# Substitutions in a minibinder directed at GrpE

The starting design is an 87-residue helical minibinder modelled against the nucleotide exchange factor GrpE from Actinomycetes. Its first two helices and the adjoining loops rest on a set of target strands and loops. The target sequence used here may represent only one domain of the protein. Every structure and every statement about binding that follows comes from computation, with no experimental measurement behind it.

Target sequence: MLARPGYHRDDATDVPFDPARHEVVAVVEEGGGAPGSVATVVLPGYGAPGRQLRPAAVTVTQRREG

Starting binder sequence: MRVNIRAMYAFIAFIESGEFETARNFADALSRYYASRAGERVDPRDREELRILDSKLNTLLRRSRDDREARRLIRAMKRIVRELRAR

Co-folded model of the target and the binder:
């Protein structure tokens, strides 16, 4: 089912959090760009524009000096 | 429609750490997302979690009574949660 032609794997990091693409599983202090951006992708997302099959499970960056 | 519950817990973590711009960006993104899906019913699997979140946001608001920016952001998230609970 996943990875069929016409669907895209979403494993991008260093992008802003986007509720249409991402499910947050944790907040971490590791660097990944701006605070609140995707630091790591725990499980890749899959879908097509407008037809998401599942969101990417991601960690997001936390920095106290924001 | 499934609700991004853990993103709302991330918002709470950002408030607790004083990262108010990040918290604002999360609340804004979530607000826009659920507004674009207005009228979609909330998946029953998320109803209890939304109730728990509303309670946690009340607690956070009480802990933030001397911090105007934190309270403004917490109220914004509470509006999102309560609106979703009404769907």
């Amino acid at each position: 089912m996943l990875a069929r032609p016409g669907y895209h794997r979403d494993d991008a990091t260093d992008v802003p959090f986007d509720p249409a693409r991402h499910e947050v599983v944790a907040v971490v202090e590791e660097g990944g760009g701006a605070p609140g951006s995707v630091a790591t992708v725990v499980l890749p997302g899959y879908g097509a524009p407008g037809r998401q099959l599942r969101p990417a499970a991601v960690t997001v960056t936390q920095r106290r000096e924001g | 429609m499934r609700v991004n519950i853990r993103a709302m817990y991330a918002f709470i973590a950002f408030i607790e750490s004083g990262e108010f711009e990040t918290a604002r960006n999360f609340a804004d993104a979530l607000s826009r997302y659920y507004a674009s899906r207005a009228g979609e019913r909330v998946d029953p699997r998320d109803r209890e979690e939304l109730r728990i979140l509303d309670s946690k946001l009340n607690t956070l608001l009480r802990r933030s009574r001397d911090d105007r920016e934190a309270r403004r952001l917490i109220r914004a998230m509470k509006r999102i949660v309560r609106e979703l609970r009404a769907r």

Binder Asn4, just ahead of helix 1, hydrogen-bonds to the backbone of target His22. Along that helix, Arg6 lies against target Val24 and Val25, Ala7 against Phe17, and Phe14 against Val27 and Gln62. Target Gln62 also forms hydrogen bonds with the backbone of binder Ala13 and with binder Ser17 and Glu19. Glu19, in the loop after helix 1, additionally packs against target Gln62 and Arg63 and bonds to the Arg63 backbone.

Helix 2 makes largely nonpolar contacts. Its Thr22 meets target Pro35, and its Phe26 covers target Phe17, Gly36 and Val60. Binder Ala29, Leu30 and Tyr33 gather around target Pro19, with Leu30 also reaching Phe17 and Tyr33 reaching Ala20.

Each round makes a substitution in the incumbent, the best design up to that point, and is judged against it.

## Round 1: A7M

With A7M, predicted affinity decreases sharply. Binder Ala7 sits on helix 1 with its methyl group against target Phe17, whereas the methionine variant cannot be placed on the target with confidence. There are thus no reliable new contacts to examine, but a plausible inference is that the space beside Phe17 is too tight for a long side chain. The starting design remains the incumbent.

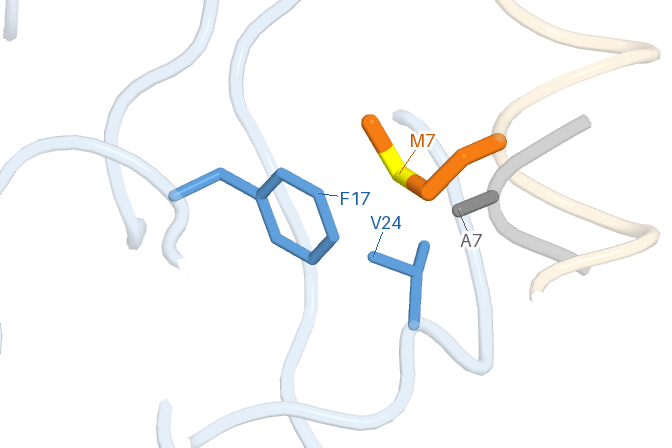
A7M beside target Phe17 and Val24, with the old side chain in gray, the new one in orange and target residues in blue. Each close-up shows one of several predicted models, with close polar atoms joined by dashes; the discussion ignores those that don't recur across predictions.

## Round 2: N58S

N58S leaves predicted binding essentially unchanged. Binder position 58 lies on helix 3, and neither asparagine nor serine makes a lasting contact with the target. Exchanging small polar residues away from the interface would be expected to matter little, and the substitution is not kept.

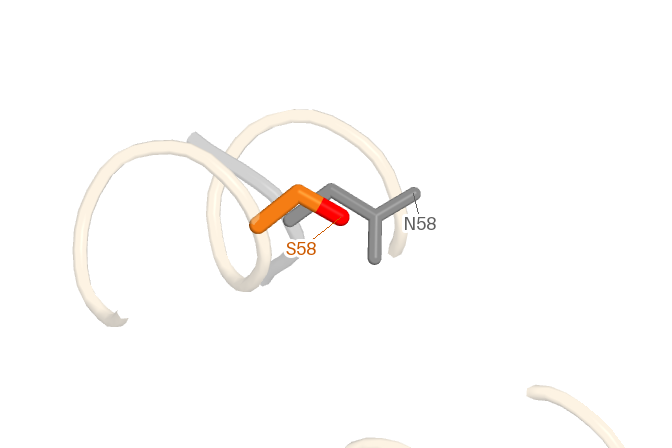
N58S, with no target residue near enough to be drawn.

## Round 3: F14Y

The F14Y substitution is computed to be favorable. Tyrosine preserves the packing of binder Phe14 against target Val27 and Gln62 and adds a hydrogen bond to the backbone of target Thr61. The gain probably comes from the new hydroxyl, which can satisfy a main-chain polar group on this strand while the ring continues to cover the neighboring surface. The Tyr14 design becomes the incumbent.

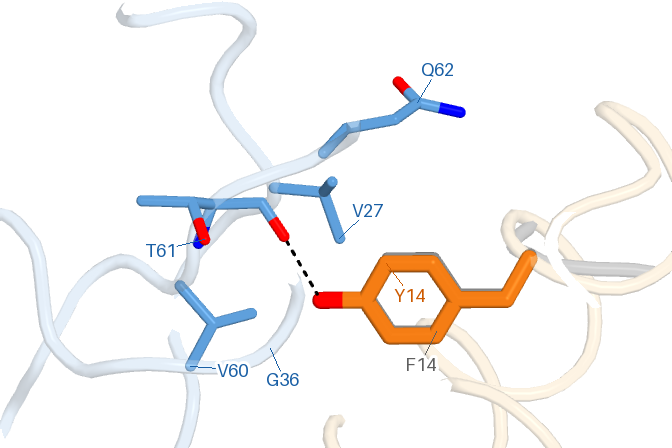
F14Y among target Val27, Gly36, Val60, Thr61 and Gln62.

## Round 4: S17V

The S17V variant is expected to be a much weaker binder. Near the end of helix 1, binder Ser17 hydrogen-bonds to target Gln62, and valine can only pack against that residue. The change spreads to binder Glu19, which loses its hydrogen bond and packing with Gln62 as well as its bond to the target Arg63 backbone. A side chain that branches so near the main chain may disturb the end of the helix and the loop beyond it. Ser17 stays.

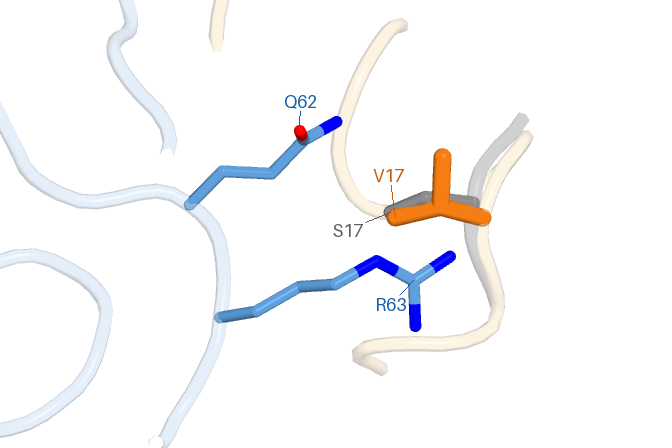
S17V next to target Gln62 and Arg63.

## Round 5: E19W

Predicted binding is far weaker with E19W. Tryptophan in this binder loop lies against target Pro35 and Arg63, but gives up the hydrogen bonds that glutamate makes to Gln62 and the Arg63 backbone. It also removes a negative charge beside an arginine. The large ring appears to be poor compensation at so polar a site, and the variant is set aside.

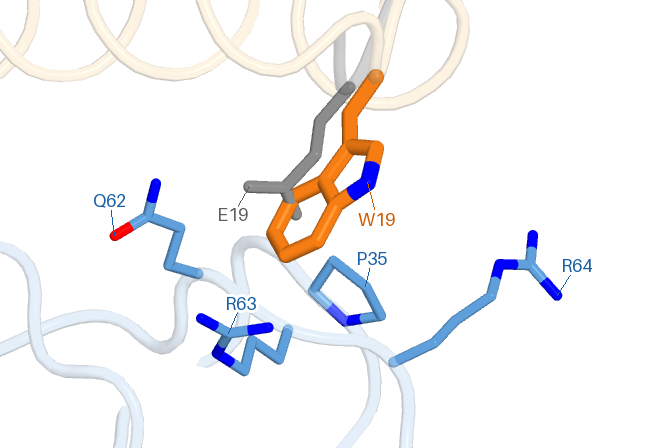
E19W with target Pro35, Gln62, Arg63 and Arg64.

## Round 6: E19D

With E19D, predicted affinity increases. Aspartate gives up the glutamate's contacts with target Gln62 and its bond to the Arg63 backbone, but still packs against Arg63 and now forms a salt bridge with it. Elsewhere, binder Ser17 loses its hydrogen bond to Gln62, while binder Asn4 gains one to the backbone of target Val24.

Taken with the tryptophan result, this suggests that the site suits a compact acidic residue, whose shorter reach may place the charge better against the arginine. The rearrangement at Asn4 could also contribute. The incumbent now carries F14Y+E19D.

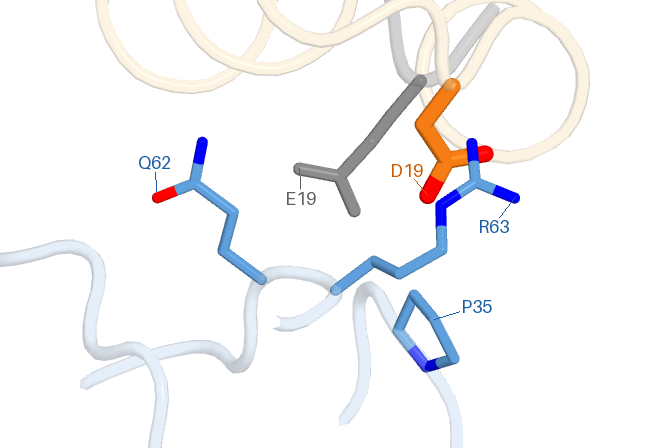
E19D with target Pro35, Gln62 and Arg63.

## Round 7: S17H

S17H has no appreciable effect on predicted affinity. Binder Ser17 now only grazes target Gln62 and Arg63, and histidine makes firmer contact with Gln62. Binder Tyr14 gains packing against target Thr61, but the Asn4 bond to target Val24 and the Asp19 salt bridge both disappear. These changes may offset one another. Histidine is larger than valine, so size alone is unlikely to explain round 4, although that comparison was made with Glu19 present. The incumbent is unchanged.

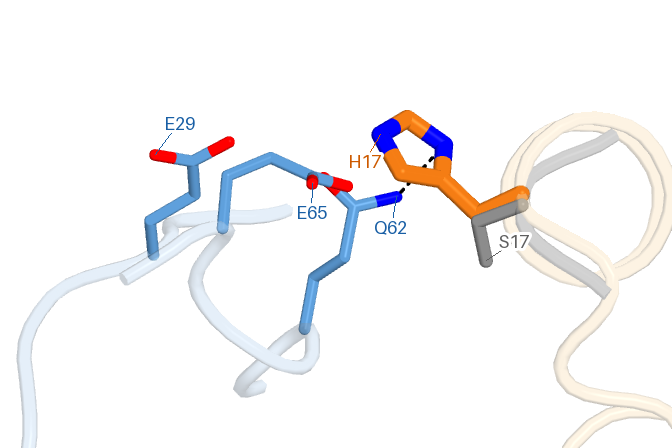
S17H near target Glu29, Gln62 and Glu65.

## Round 8: R6G

The R6G variant is expected to be a stronger binder. Binder Arg6, early in helix 1, packs against target Val24 and Val25, while glycine retains only a faint contact with Val24. Further along the helix, Tyr14 gains packing against target Thr61.

Lost contact does not readily explain an improvement, especially as glycine usually makes a helix less stable. One possibility is that removing the side chain lets helix 1 settle more comfortably against the target strand. The substitution is carried forward, giving an incumbent with R6G+F14Y+E19D.

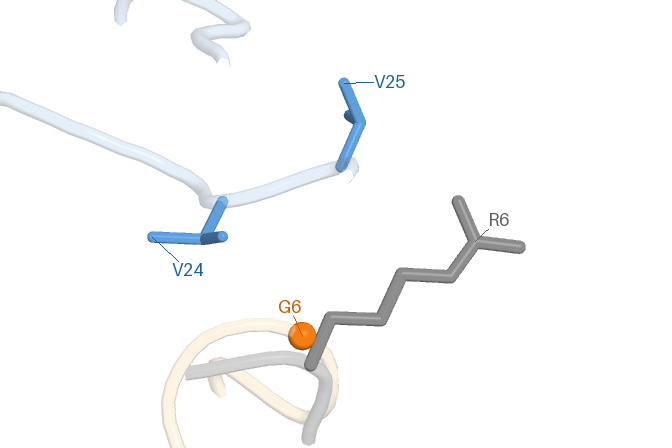
R6G opposite target Val24 and Val25.

## Round 9: F26Y

F26Y is computed to be about neutral. On helix 2, tyrosine keeps the contacts of binder Phe26 with target Phe17 and Gly36 and adds a hydrogen bond to the Gly36 backbone, but loses Val60. Binder Thr22 also leaves target Pro35, while the Ala13 backbone bonds to target Gln62 and Tyr14 reaches Gly36. Here the hydroxyl seems to trade nonpolar packing for polar contact without net benefit, so Phe26 is retained.

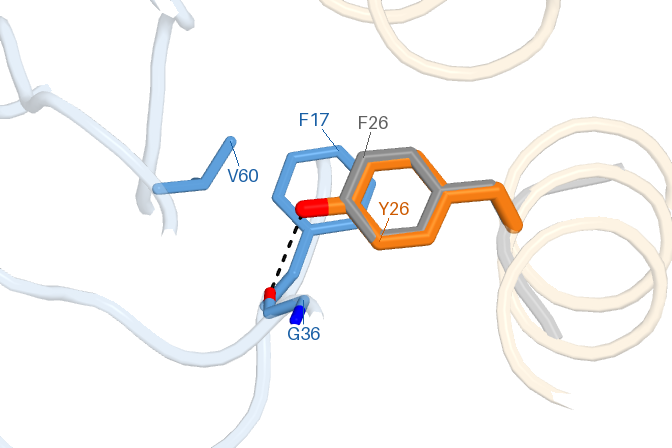
F26Y among target Phe17, Gly36 and Val60.

## Round 10: S17A

Predicted binding stays about level with S17A. Alanine, like the serine it replaces, only brushes target Gln62. The binder Ala13 backbone gains a hydrogen bond to Gln62, and Asp19 loses its packing against target Arg63. The serine hydroxyl therefore appears dispensable once Asp19 is present, but the alanine offers no advantage and is not adopted.

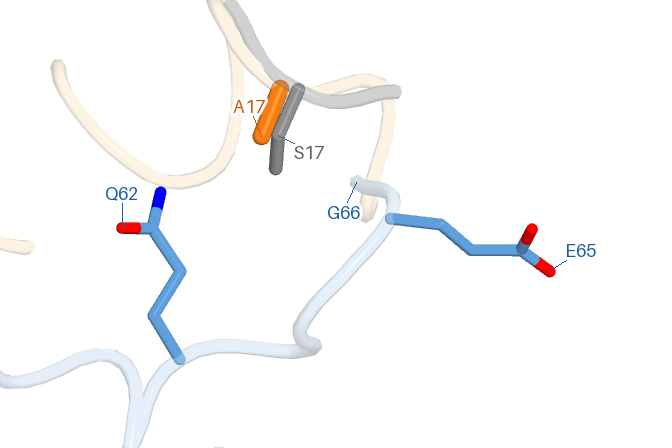
S17A near target Gln62, Glu65 and Gly66.

## Round 11: A29V

A29V makes little difference to predicted affinity. Binder Ala29 on helix 2 touches target Pro19, and valine extends that contact to Phe17. There seems to be room for the extra bulk, though valine's lower preference for helices might cancel any benefit. The incumbent keeps alanine.

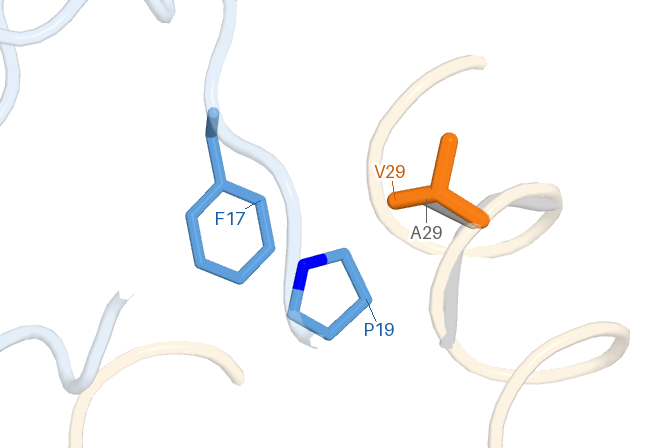
A29V beside target Phe17 and Pro19.

## Round 12: G6A

G6A is computed to be strongly unfavorable. The added methyl group packs against target Val24, which glycine scarcely reaches, and binder Asn4 gains contact with target Glu23. Meanwhile, binder Asp19 loses both its packing and its salt bridge with target Arg63.

Glycine has now outperformed both arginine and alanine, suggesting that a side chain here may shift how helix 1 sits. The contacts do not establish why a methyl group should cost so much. Gly6 stays.

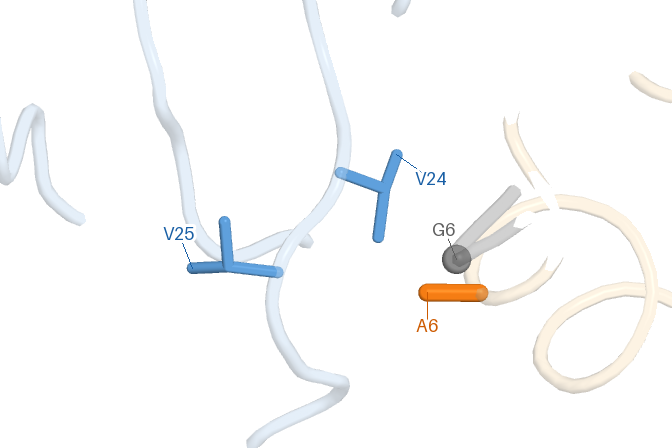
G6A opposite target Val24 and Val25.

## Round 13: Y33F

The Y33F variant is expected to bind about as well as the incumbent. Either ring at this helix 2 position lies against target Pro19 and Ala20, so the hydroxyl seems unnecessary. Binder Asp19 again loses its packing and salt bridge with target Arg63, this time without a penalty, which shows that their loss alone is an inadequate explanation for round 12. Tyr33 is kept.

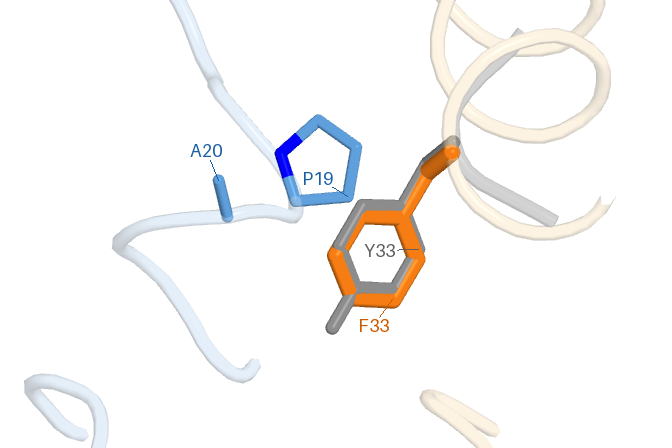
Y33F against target Pro19 and Ala20.

## Round 14: I12M

With I12M, predicted affinity holds roughly steady. Although binder position 12 is on helix 1, neither isoleucine nor methionine consistently touches the target. The Asp19 salt bridge to target Arg63 drops out here too, suggesting that it forms only marginally in the models. The substitution is not carried forward.

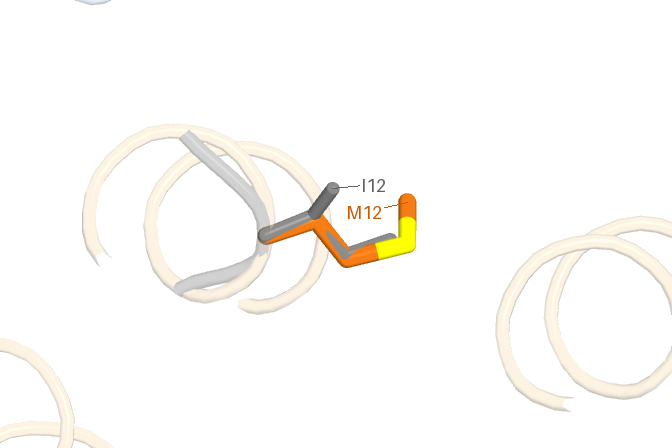
I12M, with no target residue within drawing range.

## Round 15: A7L

Predicted binding is much weaker with A7L. Binder Ala7 contacts target Phe17 and Val24 in the incumbent, and leucine adds Pro19. Binder Tyr14 and Ala29 also gain packing, against target Val27 and Phe17 respectively. However, binder Asn4 loses its hydrogen bonds to the backbone of target His22 and Val24, and Asp19 no longer packs against Arg63.

As with methionine, the likely problem is bulk. Leucine may wedge the start of helix 1 away from the strand, gaining nonpolar contact at the expense of backbone bonds. Ala7 is retained.

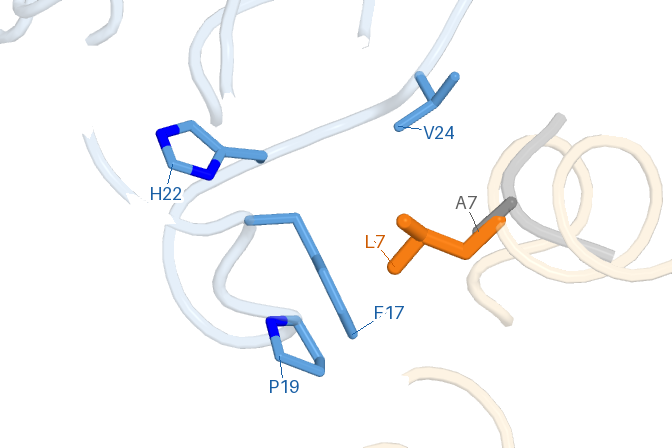
A7L among target Phe17, Pro19, His22 and Val24.

## Round 16: Y33W

Y33W brings no clear change in predicted binding. Tryptophan covers target Pro19 and Ala20 just as binder Tyr33 does. Aromatic rings commonly stack well on proline, and the similar results for phenylalanine, tyrosine and tryptophan suggest that any of them serves here. The incumbent stands.

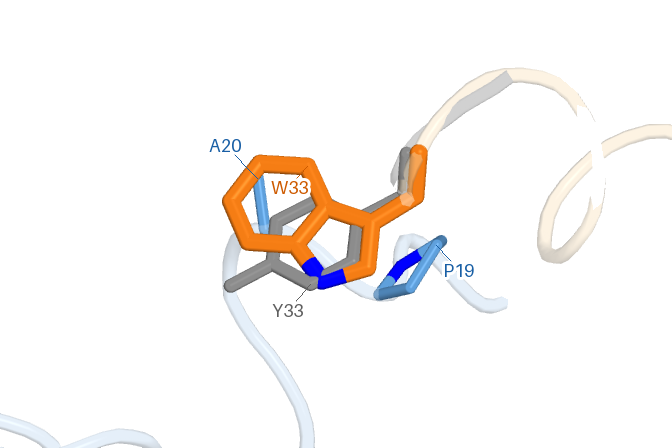
Y33W against target Pro19 and Ala20.

## Round 17: Y14E

Y14E causes a steep decrease in predicted affinity. Binder Tyr14 packs against target Thr61 and Gln62 and hydrogen-bonds to the Thr61 backbone, whereas the glutamate variant has no dependable modelled placement. Since phenylalanine is accommodated and tyrosine does better, the ring is probably the main requirement and the hydroxyl a refinement. Glutamate removes the ring and would bring a charge near target Val27 and Val60. Tyr14 stays.

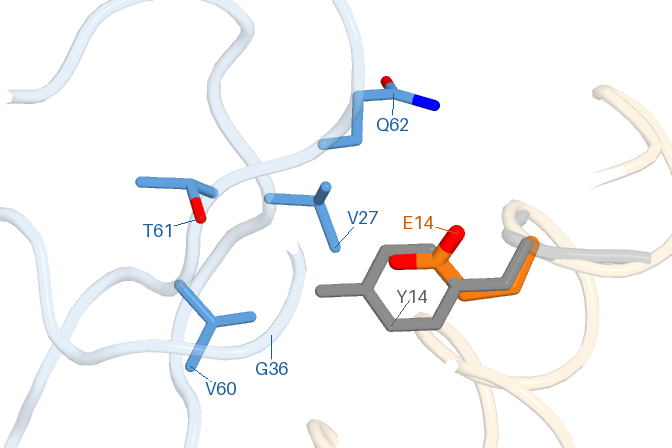
Y14E laid onto the earlier design's pose, with target Val27, Gly36, Val60, Thr61 and Gln62.

## Round 18: F26K

The F26K variant is expected to be a far weaker binder. Binder Phe26 spans target Phe17, Gly36 and Val60, and with lysine in its place the prediction yields no trustworthy arrangement of the complex. This patch accepts either phenylalanine or tyrosine, so it likely needs a broad ring. Lysine is narrow and flexible, and its charge would be costly to bury there. Phe26 is retained.

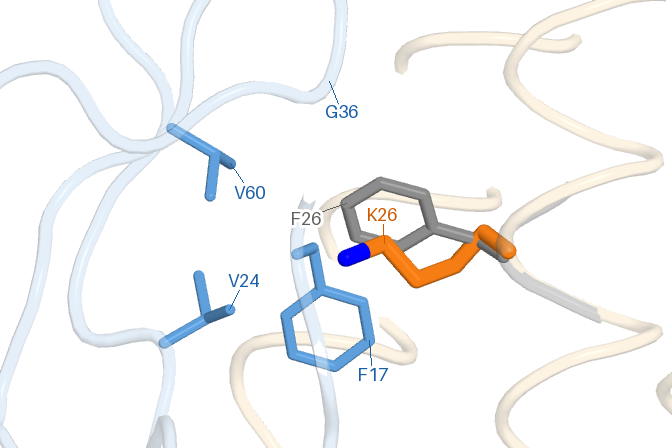
F26K laid onto the earlier design's pose, with target Phe17, Val24, Gly36 and Val60.

## The final design

The best design overall carries R6G+F14Y+E19D. It is predicted to bind much more strongly than the starting design, and its interface is modelled with confidence.

Final binder sequence: MRVNIGAMYAFIAYIESGDFETARNFADALSRYYASRAGERVDPRDREELRILDSKLNTLLRRSRDDREARRLIRAMKRIVRELRAR

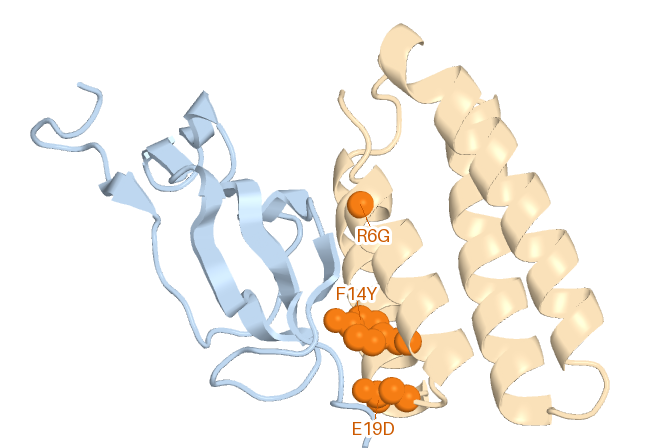
The whole final complex, with the target in pale blue, the binder in pale orange and side chains that differ from the start as orange spheres.

## What this target wants from a binder

The predictions favor aromatic rings at binder positions 14 and 26. Tyrosine is preferred at 14, where it packs against target Thr61 and Gln62 and bonds to the Thr61 backbone. Phenylalanine or tyrosine serves at 26, over the nonpolar patch around target Phe17 and Gly36. The charged replacements tried at these positions are strongly disfavored.

Near target Phe17 and Val24, the models favor very little bulk: glycine at binder position 6 and alanine at 7, with Asn4 free to bond to the backbone of target His22 and Val24. Alanine at 6 and leucine or methionine at 7 are best avoided. At position 19, a short acidic side chain facing target Arg63 is favored and tryptophan is not, although the salt bridge itself comes and goes.

Helix 2 completes the interface with Thr22 on target Pro35 and Leu30 on Phe17 and Pro19, neither of which was varied. Around target Pro19, the predictions accept alanine or valine at binder position 29 and phenylalanine, tyrosine or tryptophan at 33. Position 17 tolerates serine, alanine or histidine alongside Asp19, while valine is disfavored in the Glu19 design where it was tried. Throughout, the predictions reward a close fit with suitable chemistry more reliably than they reward added contact.